Design review: an antibody Fv against a DUF465 domain-containing protein

The binder covers a mostly helical, highly charged surface of a DUF465 domain-containing protein from unclassified Nitrospirota, spanning two helical stretches and the loop between them.

Target sequence: MIHADLIDLHLRSWRNSMVNEKGLYDRLKSENEDFKKWARLHHEIESRLSDLKRLKFMSSEEDLERKKLQKQKLIAKDHMQYIIDRYKKK

Starting design: VH: EVQLVESGGSVVQPGRALRLSCAASGITDDVGSTYWVRQAPGKGLEWLGYIRPMLDLLYYADSVKGRFTISRDNSKNTLYLQMNSLRIEDTAVYYCAKSGGGGYSSGYAMDVWGQGTTVTVSS VL: QSVLTQPRSVSGSPGQSVTISCTGTSSDVRDPDKLSWYQQHPGKAPKFMIYDVSKRASGVPDRFSGSKSGNTASLIISGLQAEDEADYYCSSRASGSRLVFGGGTQLTVL

Here is the predicted structure of the unmutated complex.
């Protein structure tokens, strides 16, 4: 699954960047309600995608869900990154 | 904290339509799932469907697919169940429920429930 | 017909322990680690008790616990009290991104 692998690698790289800025991430989760909302959504999407990844065979409904979730994960990441970038301005 | 209140249950004849509402209050957002669940007299719980608006996800149980429609009014934090072509076997208490309303990060666990509204379908 | 099978009834005496089982097949139960339990007293809405197989909801006494082995989840209630007399339902994801409830178990405290 070339598209899924590339998306997964991109999301892993983004997560590693967030870990390196853990202090800012934790502050935004507590101080910014929009960031907290998107972080919760991102976490729930990751949990569901992990569960779907464990399936040996997906139904057409589950495969459609996986594709929608992958798209929504990128959207949530983009929203969080936008907030991070604004917070880091000098 | 999230609270859910169902309304719209009544006595109707078979073949008629009815719309139920589920009003949410407290800290609400679009992140979690919201569900309709029913319970016929003396019977168990039956999941009917759920919506996750932020994820563009909407699913129905086979028993009601094509007759029931779940929708949401984001401006009012209200979930609807439109029930068409009602049958006697649709007689039940109808609950709405929500995942993530009590702070638990799961898209499946129904951690907040309404009190239920009763639908009776009889001739 | 539910893909999650529960016994129709169980009983126990005050102070004893009971176990309520919830069994699915591996092909029908899609999220075996994402199973929840609900308690329902007569005339009342269901109450959220256990999630993720074994984690208690806030305010649930620690005499309620959950576990699983293979395709069977168990709700274990120790130190039975009269107020535990209720119906108990398990729930999990099923095929097709659906949810499912078990058929329910009536617990009688004798």
């Amino acid at each position: 699954m070339i598209h899924a692998d590339l998306i997964d690698l991109h999301l892993r790289s983004w997560r590693n960047s967030m870990v390196n800025e853990k202090g800012l991430y934790d502050r935004l989760k507590s101080e910014n309600e929009d960031f907290k909302k998107w972080a919760r959504l991102h976490h729930e999407i990751e949990s569901r995608l992990s569960d779907l990844k464990r399936l040996k065979f997906m139904s057409s409904e589950e495969d459609l869900e996986r594709k929608k979730l992958q798209k929504q994960k990128l959207i949530a990441k983009d929203h969080m990154q936008y907030i991070i970038d604004r917070y880091k301005k000098k | 904290e999230v609270q859910l209140v169902e309304s719209g249950g009544s006595v109707v004849q078979p073949g008629r339509a009815l719309r139920l509402s589920c009003a949410a209050s407290g800290i609400t957002d679009d992140v979690g799932s919201t569900y309709w669940v029913r319970q016929a007299p003396g019977k168990g719980l039956e999941w009917l469907g759920y919506i996750r608006p932020m994820l563009d996800l909407l699913y129905y149980a086979d028993s009601v697919k094509g007759r029931f429609t779940i929708s949401r009014d984001n401006s009012k934090n209200t979930l609807y169940l439109q029930m068409n072509s009602l049958r006697i076997e649709d007689t039940a208490v109808y609950y709405c429920a929500k995942s993530g309303g009590g702070g638990y990060s799961s898209g499946y666990a129904m951690d907040v429930w309404g009190q239920g509204t009763t639908v009776t379908v009889s001739s | 017909q539910s893909v999650l099978t529960q016994p129709r009834s169980v009983s126990g005496s005050p102070g004893q322990s009971v176990t309520i089982s919830c069994t699915g097949t591996s092909s029908d139960v899609r999220d075996p680690d994402k199973l929840s339990w609900y308690q329902q007293h007569p005339g009342k809405a269901p109450k959220f008790m256990i999630y993720d197989v074994s984690k208690r909801a806030s305010g649930v006494p620690d005499r309620f616990s959950g576990s699983k082995s293979g395709n069977t989840a168990s709700l274990i209630i120790s130190g039975l009290q009269a107020e535990d007399e209720a119906d108990y339902y398990c729930s999990s994801r099923a095929s097709g991104s659906r949810l499912v409830f078990g058929g329910g178990t009536q617990l009688t405290v004798l």

Every structure and binding outcome here is predicted, and none is measured. Numbering is sequential along each chain. Binder residues are labelled heavy-chain or light-chain, and all others are the target's. Each candidate is made from the running best, initially the starting design, and its edits are dropped unless stated otherwise.

1. Heavy-chain G32R and L57N with light-chain S97K are predicted to hinder binding severely. Beforehand, heavy-chain Leu57 rests against Glu65 and Lys68, light-chain Ser97 hydrogen-bonds to Glu65, and heavy-chain Gly32 grazes Arg40. A new arginine there may repel Arg40, but no reliable pose emerges to show it.

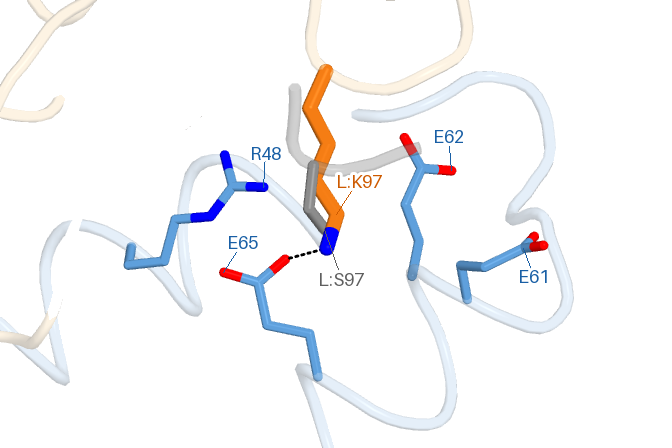
Light-chain S97K near Arg48, Glu61, Glu62 and Glu65, with the old side chain gray, the new one orange and target residues blue. These views use one predicted model apiece and draw its polar contacts as dashes; the text counts only contacts that most of the models share.

2. In silico, heavy-chain S106Q with light-chain R30N and S95A should lower affinity. Light-chain Asn30 gives up the arginine's salt bridge to Glu62 for hydrogen bonds to the backbone of Lys56 and Phe57. The pose shifts and heavy-chain Val31 leaves Arg40 and Leu41, losses the loop contacts apparently cannot repay.

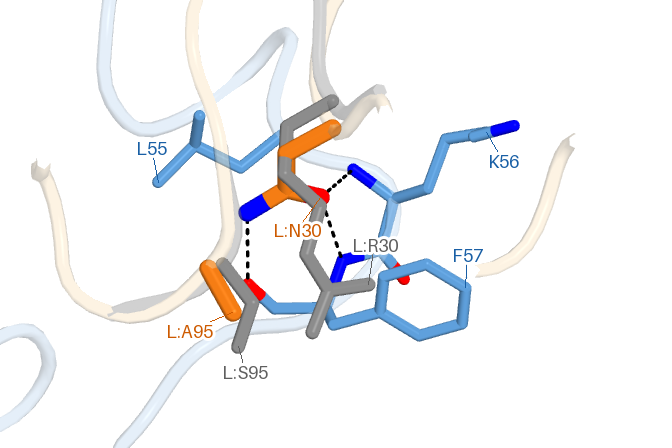
Light-chain R30N and S95A with Leu55, Lys56 and Phe57, the old binder overlaid on the new pose.

3. In the predictions, heavy-chain L55I, S99Y and G101D appear to compromise binding. Heavy-chain Leu55 normally nestles among Leu41, Ile45, Leu69 and Gln72, while the other two positions skim Arg40. Beta-branched isoleucine may fit that patch poorly, although the new complex is too uncertain to interpret.

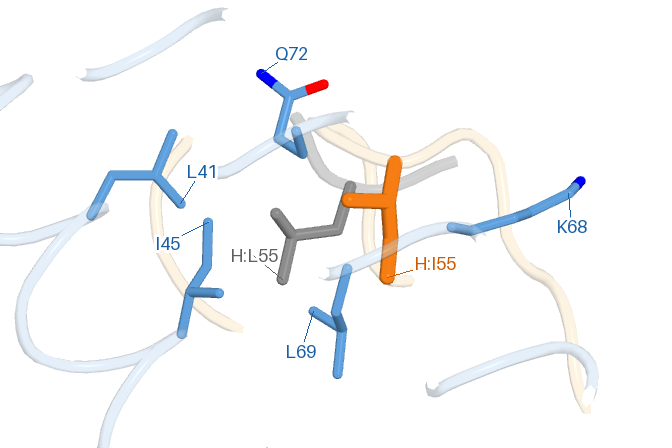
Heavy-chain L55I near Leu41, Ile45, Leu69 and Gln72.

4. Calculations indicate that heavy-chain V31M and L57Q with light-chain A94I strongly disfavor complex formation. Heavy-chain Val31 lies against Lys37, Arg40 and Leu41, where methionine could be too long, and light-chain Ala94 borders Glu62. Without a dependable pose, crowding remains a guess.

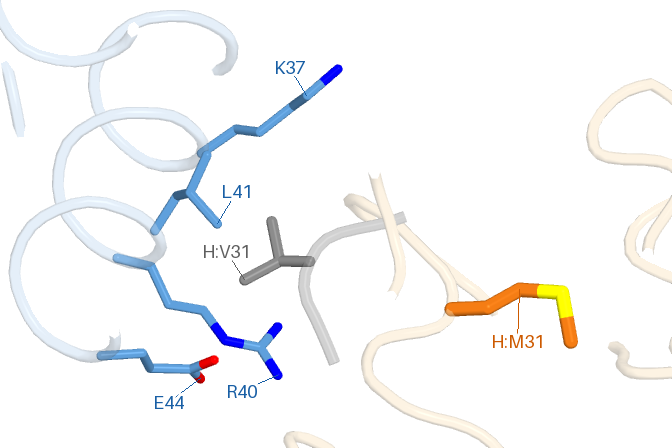
Heavy-chain V31M near Lys37, Arg40 and Leu41, overlaid on the earlier pose.

5. Against the running best, the heavy-chain V31S, R52T and S99G candidate ranks far lower for predicted binding. The edits remove the valine's nonpolar surface and the charge that pairs heavy-chain Arg52 with Glu44. Either loss could matter, and the binder cannot be placed confidently.

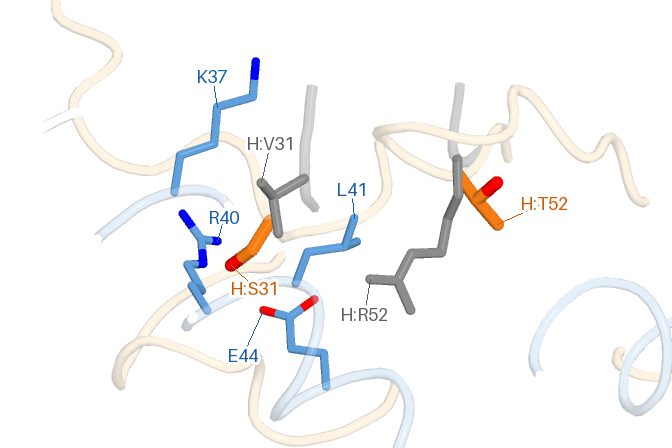
Heavy-chain V31S and R52T near Arg40, Leu41 and Glu44, overlaid on the earlier pose.

6. For this binder, heavy-chain V31I with light-chain A94G and G96Y is expected to hinder binding greatly. Light-chain Gly96 bonds to Glu62 through its backbone, an approach that tyrosine might obstruct, while isoleucine adds bulk beside Arg40. The new contacts are unresolved.

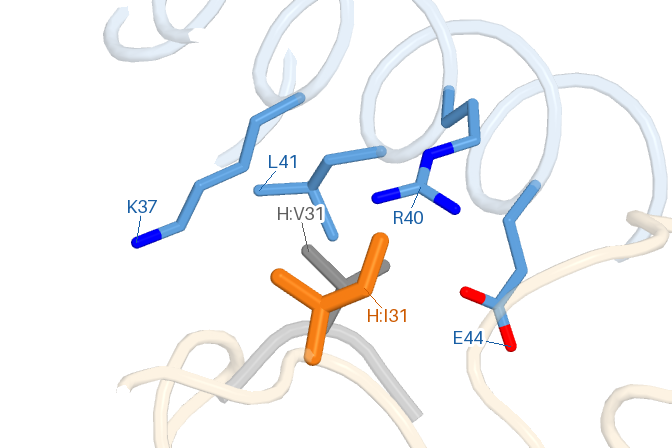
Heavy-chain V31I near Lys37, Arg40, Leu41 and Glu44.

7. In silico, heavy-chain L57K with light-chain R30H and D31F should lower affinity sharply. Replacing light-chain Asp31 removes a like charge beside Asp51, but the arginine paired with Glu62 also goes, and the new lysine may repel Lys68. No trustworthy pose separates these effects.

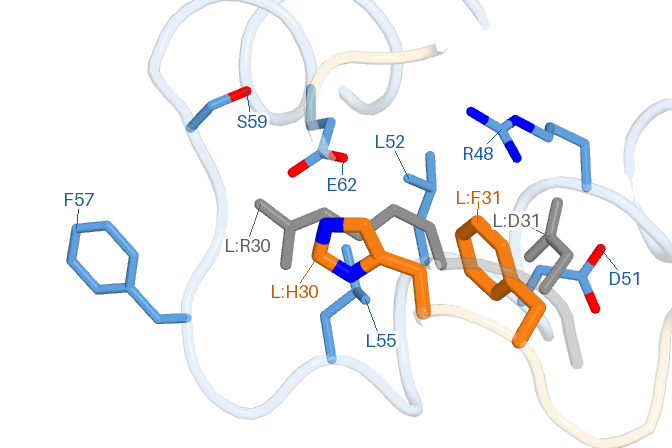
Light-chain R30H and D31F near Asp51, Leu52, Leu55 and Glu62.

8. In the predictions, heavy-chain R52H and M54I with light-chain D31F appear to boost binding greatly. Light-chain Phe31 lies against Asp51, Leu52 and Leu55, plausibly turning charge repulsion into useful packing. Heavy-chain His52 holds Glu44 by a hydrogen bond instead of a salt bridge, heavy-chain Ile54 keeps Leu41 but loses Trp38, and heavy-chain Ser33 gains a bond to Arg48. Candidate 7 shows that D31F does not guarantee a gain. All three edits enter the running best.

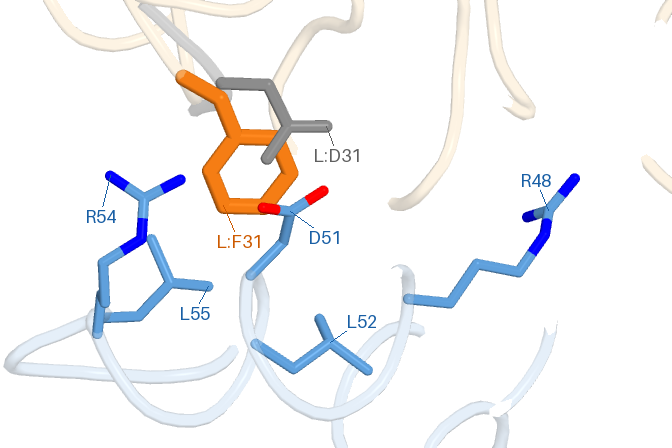
Light-chain D31F near Asp51, Leu52 and Leu55.

9. Calculations indicate that heavy-chain Y59A with light-chain F31L and S97N disfavors complex formation. Light-chain Asn97 adds contacts with Glu61 and Glu62, but light-chain Leu31 reaches only Asp51, and heavy-chain Leu55 and Tyr108 lose their packing against Leu69 and Arg48, respectively. These losses may outweigh the gains.

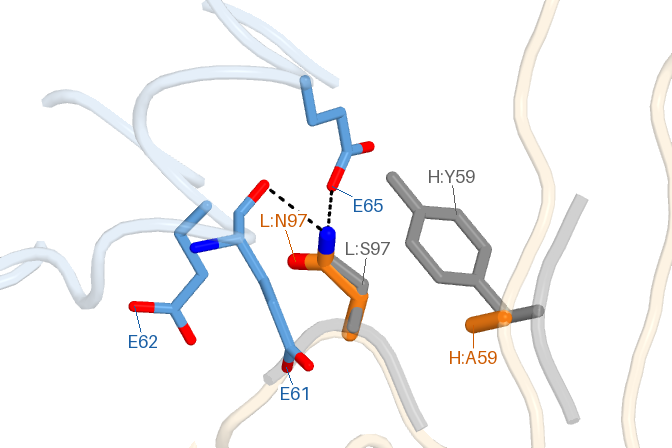
Light-chain S97N and heavy-chain Y59A near Glu61, Glu62 and Glu65.

10. Benchmarked against the running best, heavy-chain S33Y with light-chain K34R and S97N ranks about equally for predicted binding. Light-chain Arg34 preserves the Asp51 salt bridge and adds a bond to Ser47, while light-chain Asn97 spreads across Glu61, Glu62 and Glu65. Heavy-chain position 33 loses its Arg48 bond, so gains and losses may cancel.

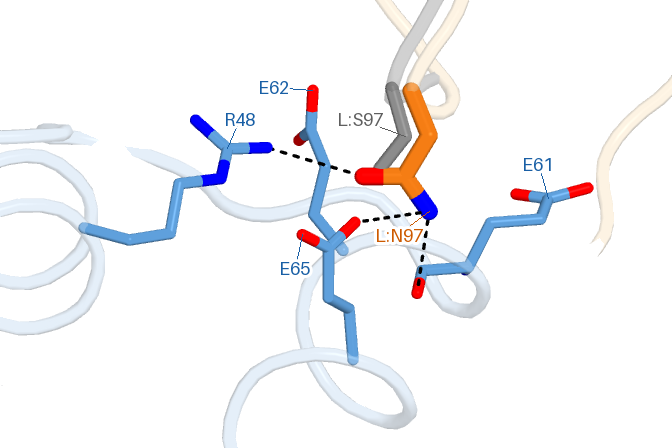
Light-chain S97N near Arg48, Glu61, Glu62 and Glu65.

11. Heavy-chain Y50A with light-chain G96V and S97T is predicted to hinder binding. Light-chain Val96 touches Glu62 and Glu65 but lacks glycine's backbone bond, and light-chain Thr97 switches its hydrogen bond from Glu65 to Glu61. Heavy-chain packing around Arg48, Glu65 and Leu69 also thins, which may contribute.

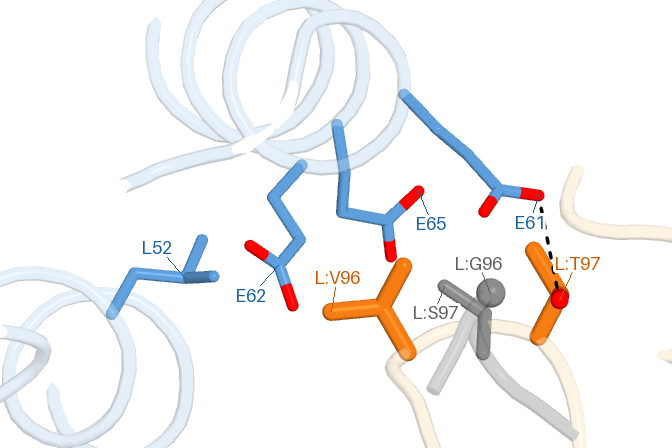
Light-chain G96V and S97T near Glu61, Glu62 and Glu65, the old binder overlaid on the new pose.

12. In silico, heavy-chain V31L with light-chain F31L and R93Y should lower affinity. Light-chain Tyr93 trades a Glu65 salt bridge for a Glu62 hydrogen bond, perhaps a poor exchange on this acidic patch. Light-chain Leu31 meets Arg54 instead of Leu52, and heavy-chain Leu31 loses Lys37.

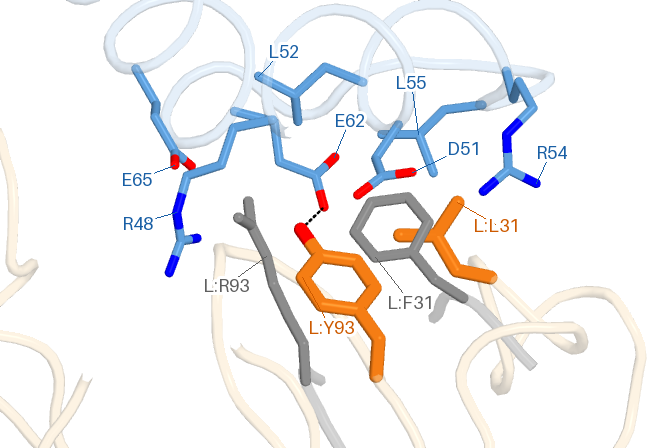
Light-chain F31L and R93Y near Asp51, Leu55, Glu62 and Glu65.

13. As modelled, heavy-chain G32I, L57I and Y59W appear to compromise binding. Heavy-chain Ile32 finds no lasting partner, heavy-chain Ile57 retains Glu65, and the tryptophan leans on Glu61. These contacts explain little, so the cost may lie in interactions lost elsewhere with Lys37 and Arg48.

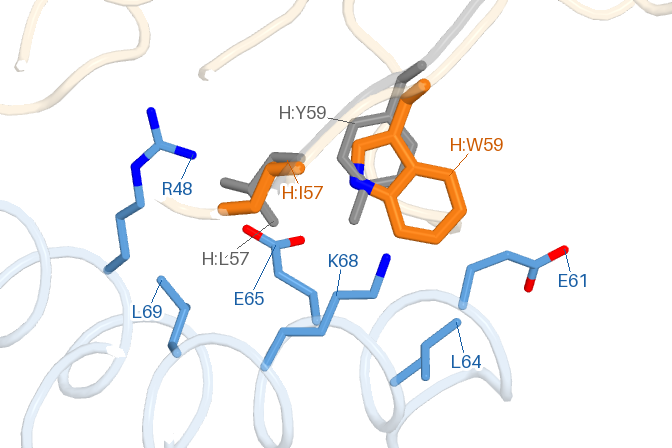
Heavy-chain L57I and Y59W near Glu61, Glu65 and Lys68.

14. Calculations indicate that heavy-chain L55N with light-chain D33W and G96L strongly disfavors complex formation. Polar heavy-chain Asn55 keeps only Gln72, abandoning Leu41, Ile45 and Leu69, a probably costly hydrophobic loss. The light-chain edits also forfeit the Arg54 salt bridge and the backbone bond to Glu62, while heavy-chain Asp56 releases Lys68.

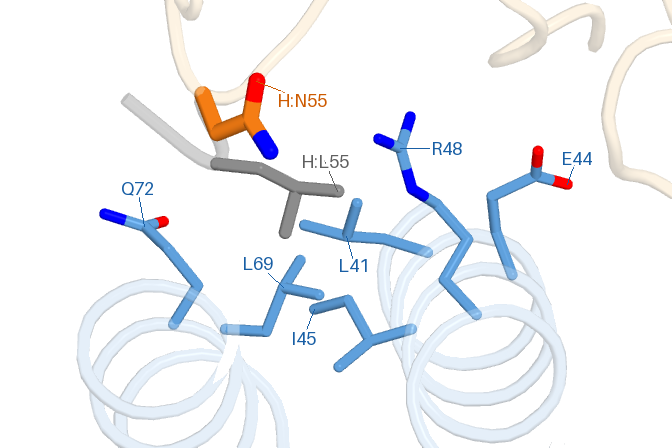
Heavy-chain L55N near Leu41, Ile45, Leu69 and Gln72.

15. Against the running best, heavy-chain D56G and G101L with light-chain S97N rank higher for predicted binding. Heavy-chain Leu101 covers Lys37, Arg40 and Leu41, where glycine had no stable contact, and its backbone bonds to Arg40. Leucine plausibly suits the long aliphatic stems of those basic residues. Heavy-chain Gly56 loses the Lys68 salt bridge but keeps the backbone bond, and light-chain Asn97 lies across Glu61, Glu62 and Glu65. No single edit is isolated, and all three enter the running best.

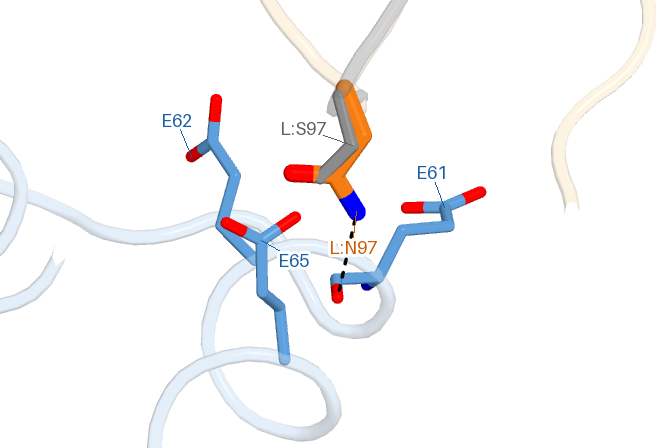
Light-chain S97N near Glu61, Glu62 and Glu65.

16. For this binder, heavy-chain L57W and Y59E with light-chain R93M are expected to hinder binding. The tryptophan reaches Glu44, Ile45, Arg48, Leu69 and Gln72 in a shifted pose. However, Glu65 loses its hydrogen bond from heavy-chain Tyr59 and its salt bridge from light-chain Arg93, which extra packing seemingly cannot replace.

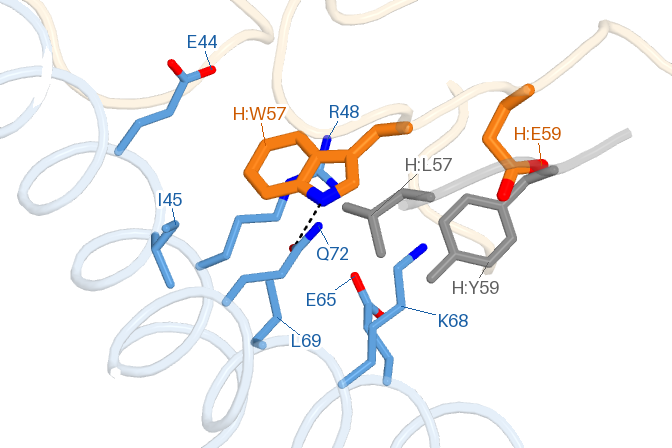
Heavy-chain L57W and Y59E near Ile45, Arg48, Glu65 and Leu69.

17. In silico, heavy-chain D29F and I54T with light-chain D33M should lower affinity substantially. The replaced aspartates lose salt bridges to Lys37 and Arg54, and their nonpolar successors find no stable partners. Heavy-chain Thr54 keeps Leu41 and adds bonds to Gln72, suggesting that the missing charges matter more.

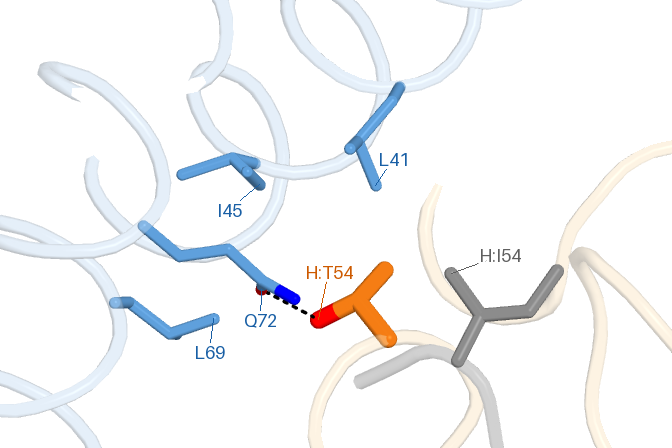
Heavy-chain I54T near Leu41 and Gln72, the old binder overlaid on the new pose.

18. In the predictions, light-chain F31K, K34Y and R93A appear to compromise binding severely. They remove the ring resting on Asp51 and Leu55, along with the charges paired with Asp51 and Glu65. The light chain probably loses much of its grip, though no credible pose shows how.

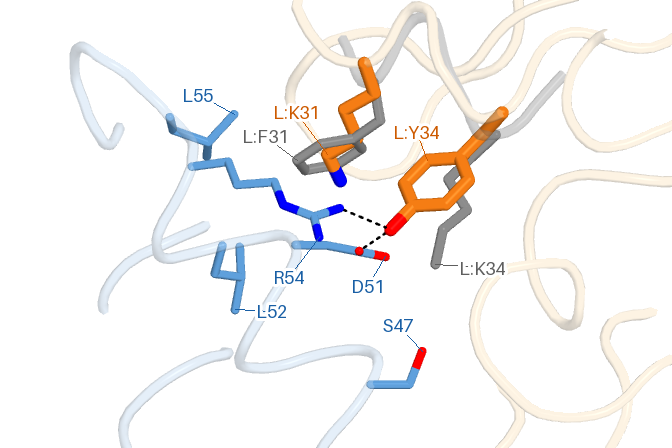
Light-chain F31K and K34Y near Ser47, Asp51, Arg54 and Leu55.

Candidate 15 is the overall best, carrying heavy-chain R52H, M54I, D56G and G101L with light-chain D31F and S97N. Its predicted binding is far better than the starting design's, and its modelled interface is moderately confident.

Final design: VH: EVQLVESGGSVVQPGRALRLSCAASGITDDVGSTYWVRQAPGKGLEWLGYIHPILGLLYYADSVKGRFTISRDNSKNTLYLQMNSLRIEDTAVYYCAKSGLGGYSSGYAMDVWGQGTTVTVSS VL: QSVLTQPRSVSGSPGQSVTISCTGTSSDVRFPDKLSWYQQHPGKAPKFMIYDVSKRASGVPDRFSGSKSGNTASLIISGLQAEDEADYYCSSRASGNRLVFGGGTQLTVL

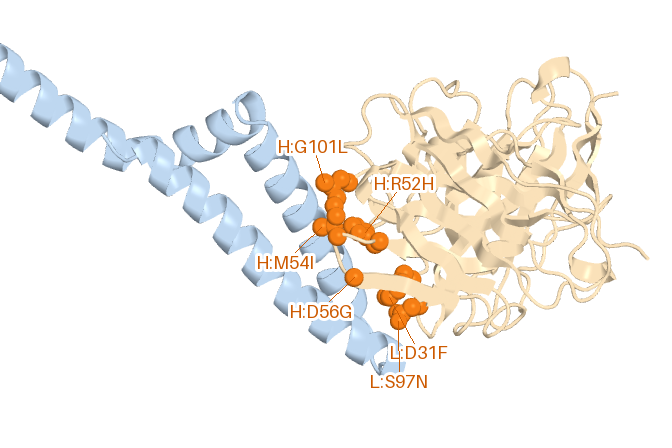
The whole final complex, with the target pale blue, the binder pale orange and side chains changed from the start as orange spheres.

Because edits come in groups, preferences at single positions are inferences. The predictions favor nonpolar side chains at three sites: heavy-chain Ile54 and Leu55 on the patch formed by Leu41, Ile45 and Leu69; heavy-chain Leu101 beside Lys37 and Arg40; and aromatic light-chain Phe31 over the target's Asp51 and Leu55.

Around these, they favor complementary charges. Heavy-chain Asp29 and Asp30 and light-chain Asp33 meet Lys37, Arg40 and Arg54, while light-chain Arg30, Lys34 and Arg93 meet Glu62, Asp51 and Glu65. Hydrogen bonds complete the interface, from heavy-chain His52 to Glu44, heavy-chain Ser33, Tyr50 and Tyr108 to Arg48, and heavy-chain Tyr59 to Glu65. The predictions argue against stripping those charge pairs, making heavy-chain Leu55 polar, enlarging light-chain Gly96, or replacing heavy-chain Val31 or Leu57, even where the replacement offers new contacts.